# Editing a nanobody against the toxin ParE1

The target is ParE1 from Maricaulaceae, the toxin component of a type II toxin-antitoxin system. The site is an N-terminal strand and the helical surface beside it.

Target sequence: MTTVRLTRRAAATLADIADWTFSRFGPQQAEIYRAELITTCQGLITPSPIERCVDGFGPAASGPVLYVRASMHFIVFRRMRPDVEILDFLHVRSDLAARLEALGKEL

Starting binder, a 118-residue nanobody: QVQLVESGGGLVQAGGSLRLSCVVSGSVNENNKLGWYRQAPGKQRELVAAIKGVFTFKYVDSVKGRFTISKDNAKKTVYLQMNSLKPEDTADYFCNLKLLTNSNAPVWGQGTQVTVSS

Numbering is sequential along each chain and follows no antibody scheme. Every structure and binding outcome here is computed, and none is measured.

In the starting model, the binder's CDR2 lies along the target's strand, with F55, F57 and Y59 making backbone hydrogen bonds to target L6, V4 and T2, respectively. Their side chains reach the helices, while the binder's framework touches the target's N-terminus. All edits are to the binder, and the starting design is the first running best.

## T56->S

Problem: Is the T56->S variant predicted to bind the target more strongly?

Solution: No, it is predicted to bind more weakly. T56 only grazes target T3, V4 and R5, yet with serine the binder cannot be placed reliably. Threonine's branched side chain favors an extended backbone, so its methyl group may help keep CDR2 in shape.

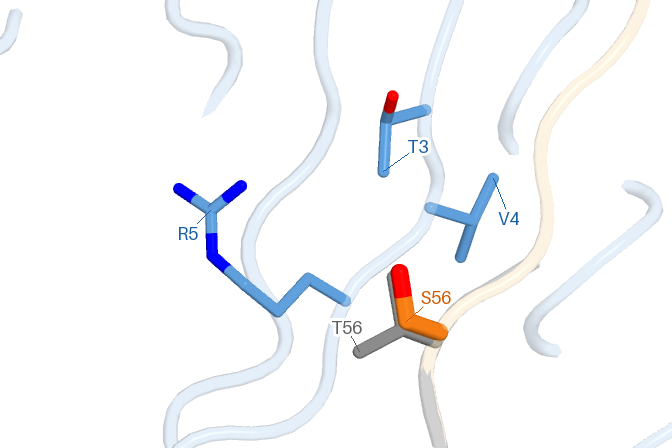
T56->S beside target T3, V4 and R5, with the old side chain gray, the new one orange and the target blue. Dashes in these pictures mark polar contacts in a single prediction; a bond that most other predictions lack is treated as absent in the text.

## F57->L + K58->Q + Y59->W

Problem: With F57->L + K58->Q + Y59->W, would the complex be more or less stable?

Solution: Much less stable, by prediction. Originally F57 rests on target I38 and Q42, K58 meets target T3, and Y59 hydrogen bonds to target Q42. The variant has no dependable placement. Removing one ring and enlarging another may spoil the fit, but the effects cannot be separated.

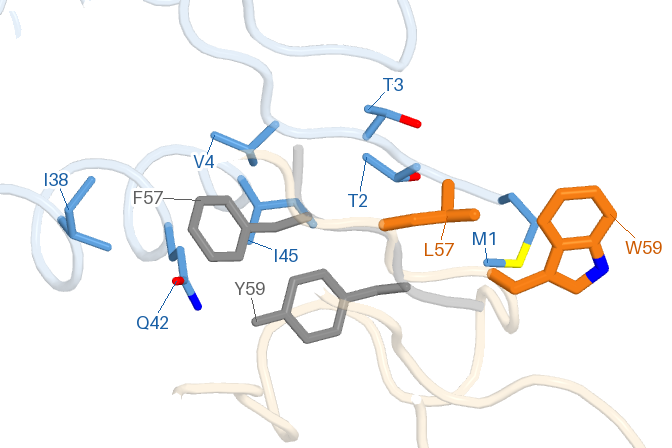
F57->L + Y59->W overlaid on the earlier pose, near target T2, V4, I38, Q42 and I45.

## L99->D

Problem: Given L99->D, would the binder hold the target more firmly?

Solution: No, the modelled hold is less firm, and the binding position becomes uncertain. L99, in CDR3, has no lasting target contact, so contacts do not explain this. A charge in place of leucine might disturb the nanobody's own packing.

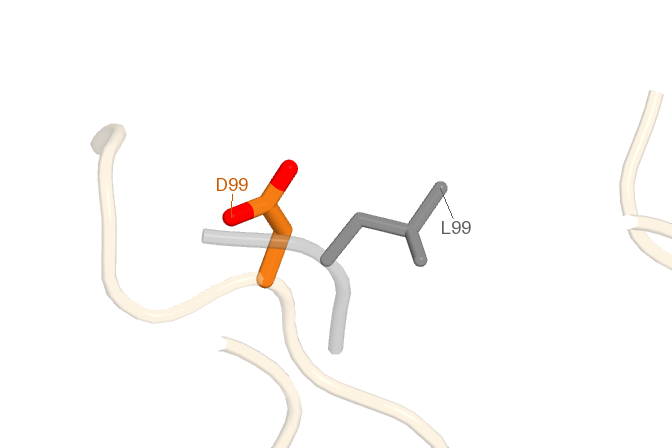
L99->D, with no target residue close enough to draw.

## F55->L + F57->Y + K58->G

Problem: Is binding lost with F55->L + F57->Y + K58->G?

Solution: Yes, predicted binding declines sharply, and no convincing complex forms. The variant removes the ring lying on target L6 and A11, adds a hydroxyl to the ring beside target I38, and deletes the side chain touching target T3. Glycine may also loosen the strand. Any of these could contribute.

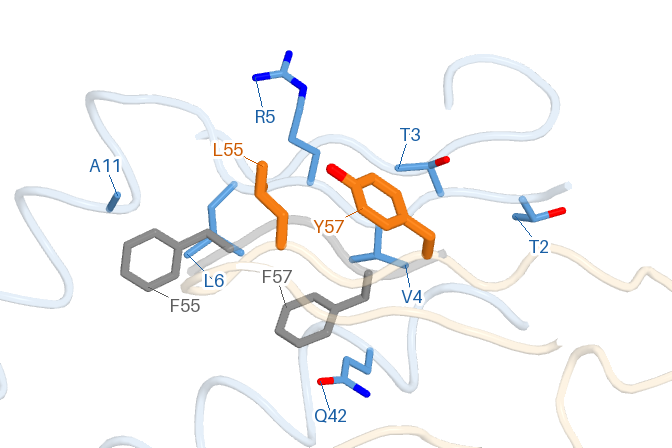
F55->L + F57->Y overlaid on the earlier pose, near target V4, L6, A11 and Q42.

## V54->A + F55->R + T56->D

Problem: Is it true that V54->A + F55->R + T56->D leaves binding unaffected?

Solution: No, binding is expected to drop steeply. V54 and T56 only brush the target, whereas F55 covers nonpolar target L6 and A11. With the edits, the model settles on no clear arrangement. Charged arginine plausibly suits that patch poorly, though position 56 has already proved sensitive too.

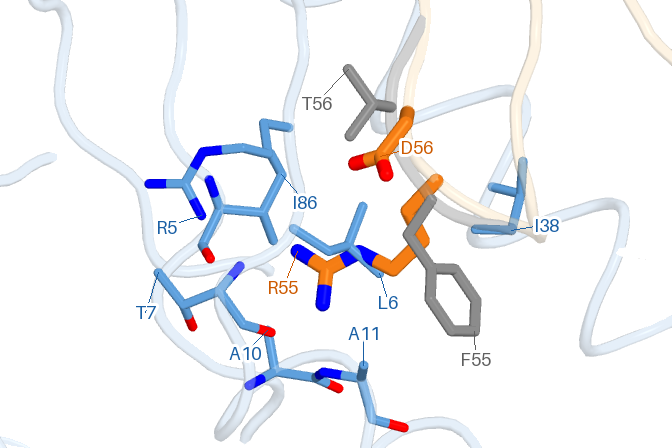
F55->R + T56->D overlaid on the earlier pose, near target R5, L6, A11 and I38.

## F55->L + F57->P + Y59->W

Problem: Does F55->L + F57->P + Y59->W raise, lower or preserve binding?

Solution: It greatly lowers predicted binding, leaving no trustworthy pose. Each aromatic residue paired with the target's strand changes at once. Proline lacks a backbone NH and fits strands badly, so it may disrupt pairing with target V4, although this variant does not isolate it.

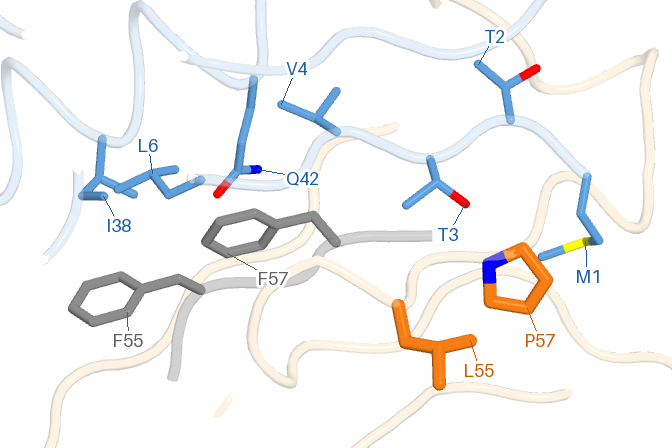
F55->L + F57->P overlaid on the earlier pose, near target V4, L6, I38 and Q42.

## F55->Y

Problem: Is the F55->Y variant predicted to bind more strongly?

Solution: Yes, the prediction is much stronger, and this becomes the running best. Tyrosine keeps the backbone bond to target L6 and the packing against L6 and A11, while binder F57 now also leans on target V4. The added hydroxyl shows no hydrogen bond to the target, so the contacts leave the size of the gain unexplained.

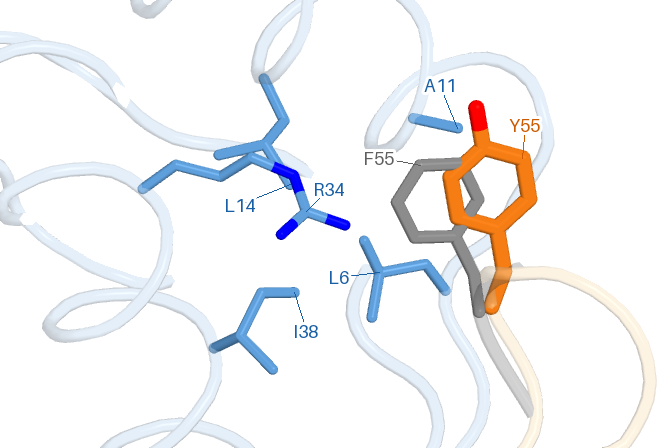
F55->Y among target L6, A11, L14, R34 and I38.

## Y55->N + F57->I + Y59->D

Problem: If Y55->N + F57->I + Y59->D goes into the binder, is the complex more or less stable?

Solution: Far less stable in the model, with no reliable docking. The rings that cover target L6, A11, V4, I38 and I45 give way to smaller side chains, two of them polar. Backbone pairing remains chemically possible, which suggests that it needs side-chain packing to support it.

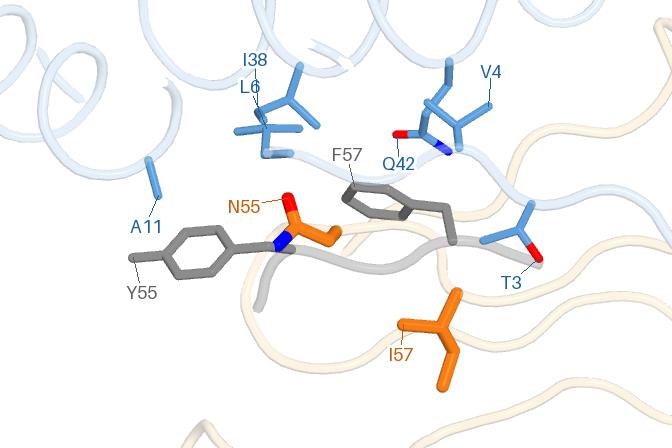
Y55->N + F57->I overlaid on the earlier pose, near target V4, L6, A11, I38 and Q42.

## F57->V

Problem: With F57->V, would the binder grip the target more firmly?

Solution: No, the computed grip is far weaker, and its geometry is uncertain. F57 spans from V4 on the target's strand to I38 and Q42 on its helix. Valine is hydrophobic and comfortable in strands, but probably too short to bridge that space.

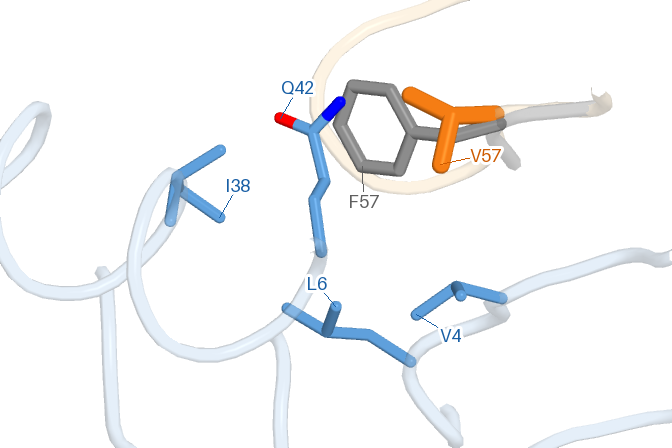
F57->V overlaid on the earlier pose, near target V4, L6, I38 and Q42.

## F57->W

Problem: Is binding lost with F57->W?

Solution: No, predicted binding is preserved. Tryptophan retains the backbone bond to target V4 and all of phenylalanine's packing partners, and also reaches target L6. There seems to be room for a larger ring, but without a clear gain the running best keeps F57.

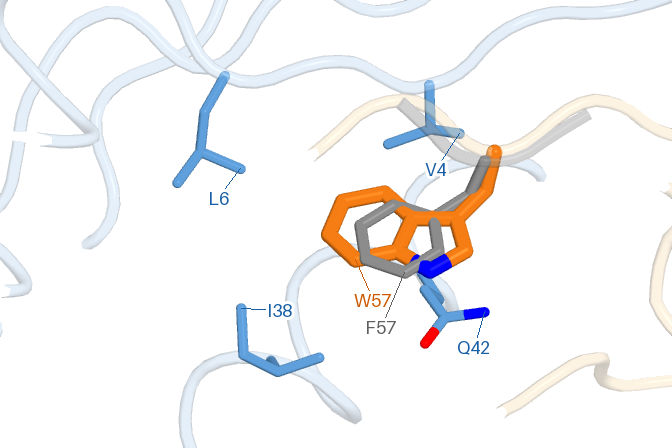
F57->W among target V4, L6, I38 and Q42.

## F57->K

Problem: Is it true that F57->K leaves binding unaffected?

Solution: No, modelled binding falls a long way, and no definite pose emerges. Lysine has length but no flat face, and it would bring a charge between target V4 and I38. Together with valine and tryptophan, it suggests that this position needs a broad, largely nonpolar ring.

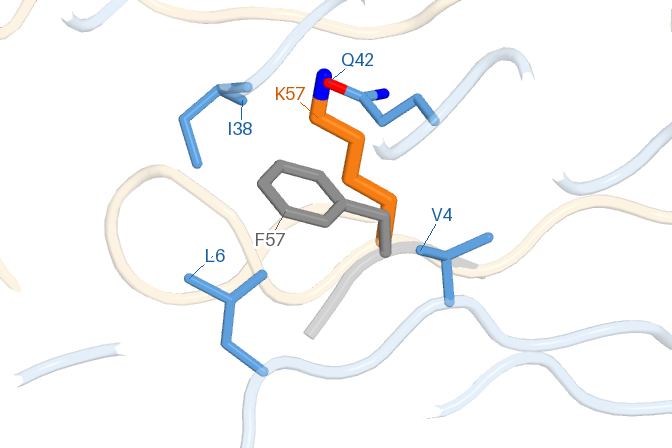
F57->K overlaid on the earlier pose, near target V4, L6, I38 and Q42.

## N29->P + V54->E + F57->W

Problem: Does N29->P + V54->E + F57->W raise, lower or preserve binding?

Solution: It raises predicted binding, and all three edits join Y55 in the running best. W57 again reaches target L6 and this time hydrogen bonds to target Q42. E54 lightly touches target R34, perhaps through charge attraction, where V54 has no steady partner. Position 29, in CDR1, stays off the interface, though proline may stiffen its loop. Since F57->W alone is neutral, the gain belongs to the combination.

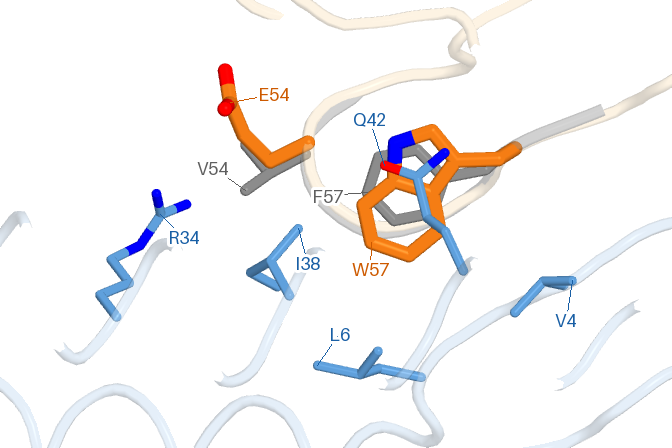
V54->E + F57->W with target V4, L6, R34, I38 and Q42.

## E30->R

Problem: Is the E30->R variant predicted to bind more strongly?

Solution: No, the prediction is comparable, and the edit is not kept. Neither side chain at this CDR1 position steadily touches the target, which may be why reversing the charge matters little. Binder Y55 gains a hydrogen bond to target R34, with no evident benefit.

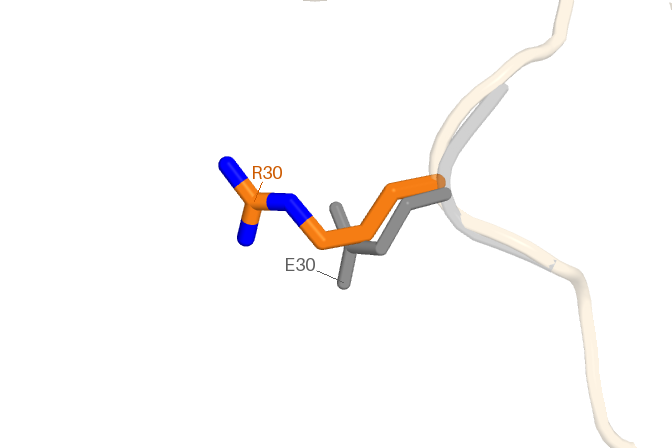
E30->R, with no target residue near enough to show.

## Y55->D

Problem: With Y55->D, would the complex be more or less stable?

Solution: It is expected to be much less stable. In the running best, Y55 nestles against target L6, A11, L14 and I38. Aspartate keeps only the backbone bond and packing with L6. The binder shifts, its T56 leaves target R5, and its K64 loses a hydrogen bond to target T2. A short, charged side chain apparently cannot cover this hydrophobic patch.

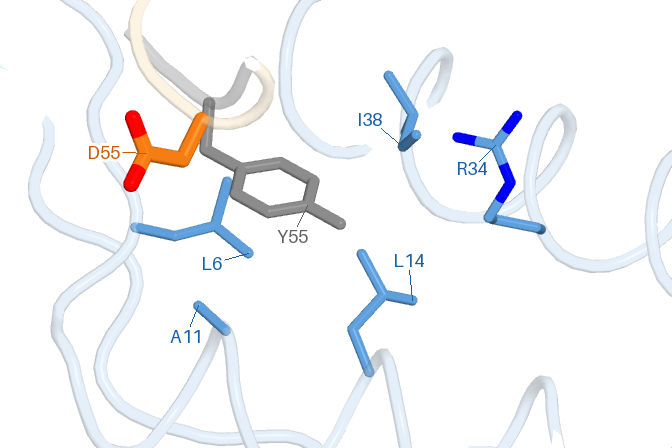
Y55->D among target L6, A11, L14, R34 and I38.

## N31->Y + L34->V + N104->S

Problem: Carrying N31->Y + L34->V + N104->S, would the binder hold on more firmly?

Solution: No, it is predicted to hold about as firmly as before, so the running best stands. These CDR1 and CDR3 positions make no persistent target contact before or after the edits, consistent with the unchanged result.

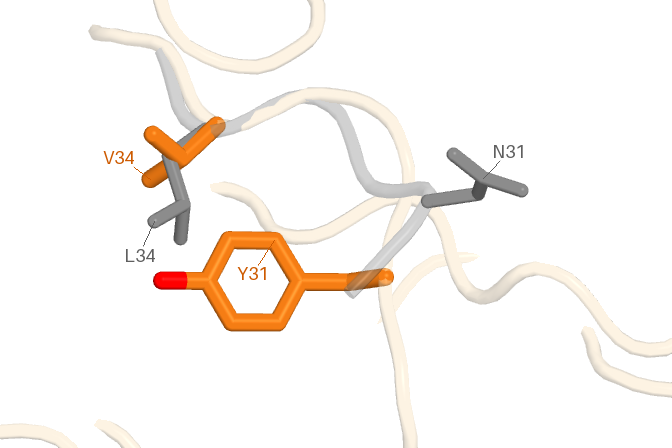
N31->Y + L34->V, with the old binder overlaid on the new pose and no target residue close enough to draw.

## Y55->F

Problem: Is binding lost with Y55->F?

Solution: No, computed binding is preserved, and Y55 stays. Phenylalanine makes the same backbone bond and covers the same target L6, A11, L14 and I38. The hydroxyl therefore looks dispensable here, and the large earlier gain from F55->Y seems to depend on the surrounding sequence.

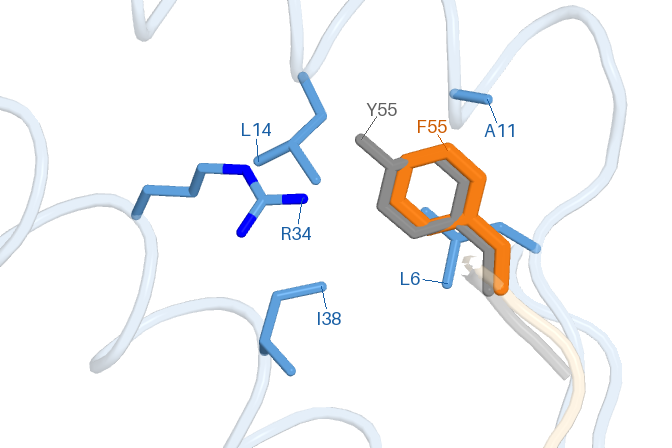
Y55->F among target L6, A11, L14, R34 and I38.

## L34->V + K98->R + P106->Q

Problem: Is it true that L34->V + K98->R + P106->Q leaves binding unaffected?

Solution: No, predicted binding drops heavily, and the binder has no credible placement. None of the original residues steadily touches the target, so contacts offer no explanation. L34->V is tolerated in another combination, hinting that the CDR3 edits at 98 and 106 may disturb the binder's own structure.

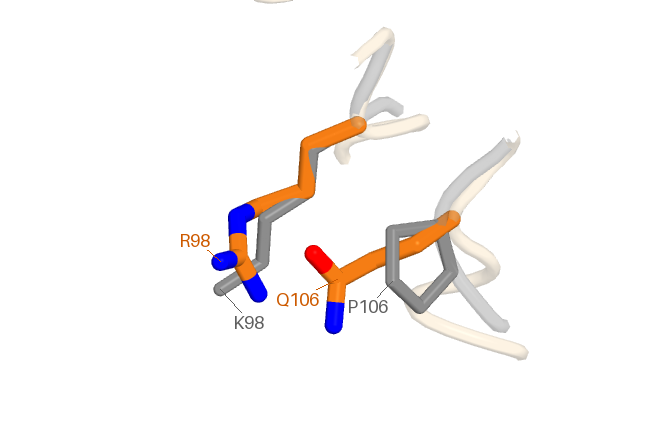
K98->R + P106->Q overlaid on the earlier pose, with no target residue near enough to show.

## N104->S

Problem: Does N104->S raise, lower or preserve binding?

Solution: It preserves modelled binding and is not carried forward. One small polar residue replaces another in CDR3, and neither keeps up any contact with the target.

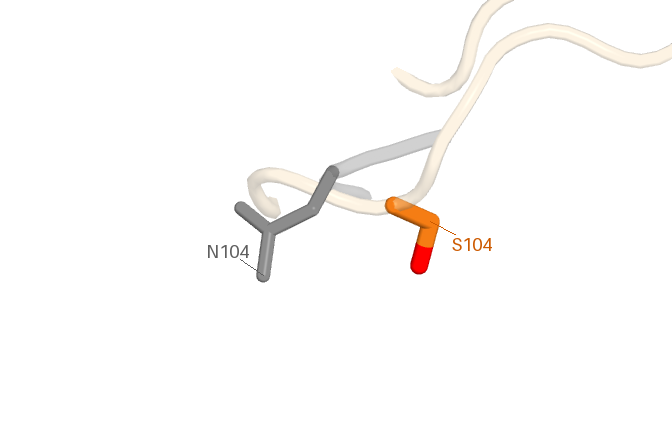
N104->S, with no target residue close enough to draw.

## What ParE1 wants from a binder

The best design overall carries N29->P + V54->E + F55->Y + F57->W. It is predicted to bind far better than the start, with moderate confidence in its interface.

Final sequence: QVQLVESGGGLVQAGGSLRLSCVVSGSVPENNKLGWYRQAPGKQRELVAAIKGEYTWKYVDSVKGRFTISKDNAKKTVYLQMNSLKPEDTADYFCNLKLLTNSNAPVWGQGTQVTVSS

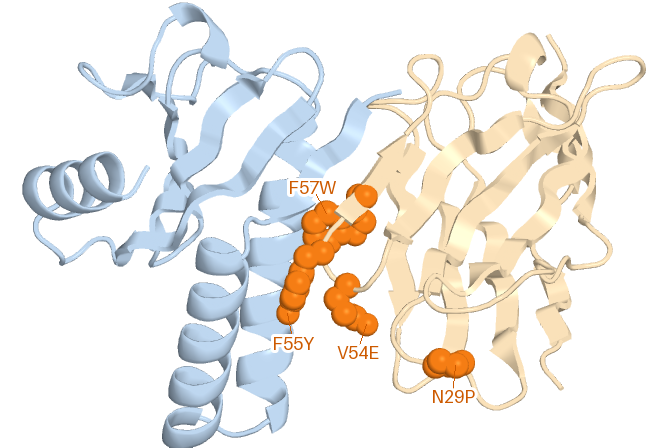
The whole final complex, with the target pale blue, the binder pale orange and side chains that differ from the start as orange spheres.

The predictions favor a CDR2 that pairs its backbone with target T2, V4 and L6 and lays aromatic side chains against the neighboring helices. Binder position 55 suits tyrosine or phenylalanine, covering target L6, A11, L14 and I38. Position 57 suits phenylalanine or tryptophan, bridging target V4, I38 and Q42. Binder Y59 hydrogen bonds to target Q42 and rests on target I45, though it is never edited alone.

Between the rings, threonine is favored over serine at 56, while P29 and E54 have support only in combination with W57. The binder's framework residues L47, D61, K64 and I69 add contacts with target M1, T2, Q42 and I45, and their alternatives are untested.

The predictions argue against small or charged side chains at 55 and 57, and against replacing several of the rings at once. They also advise care in CDR3, where an edit such as L99->D can weaken expected binding from a position with no steady contact of its own.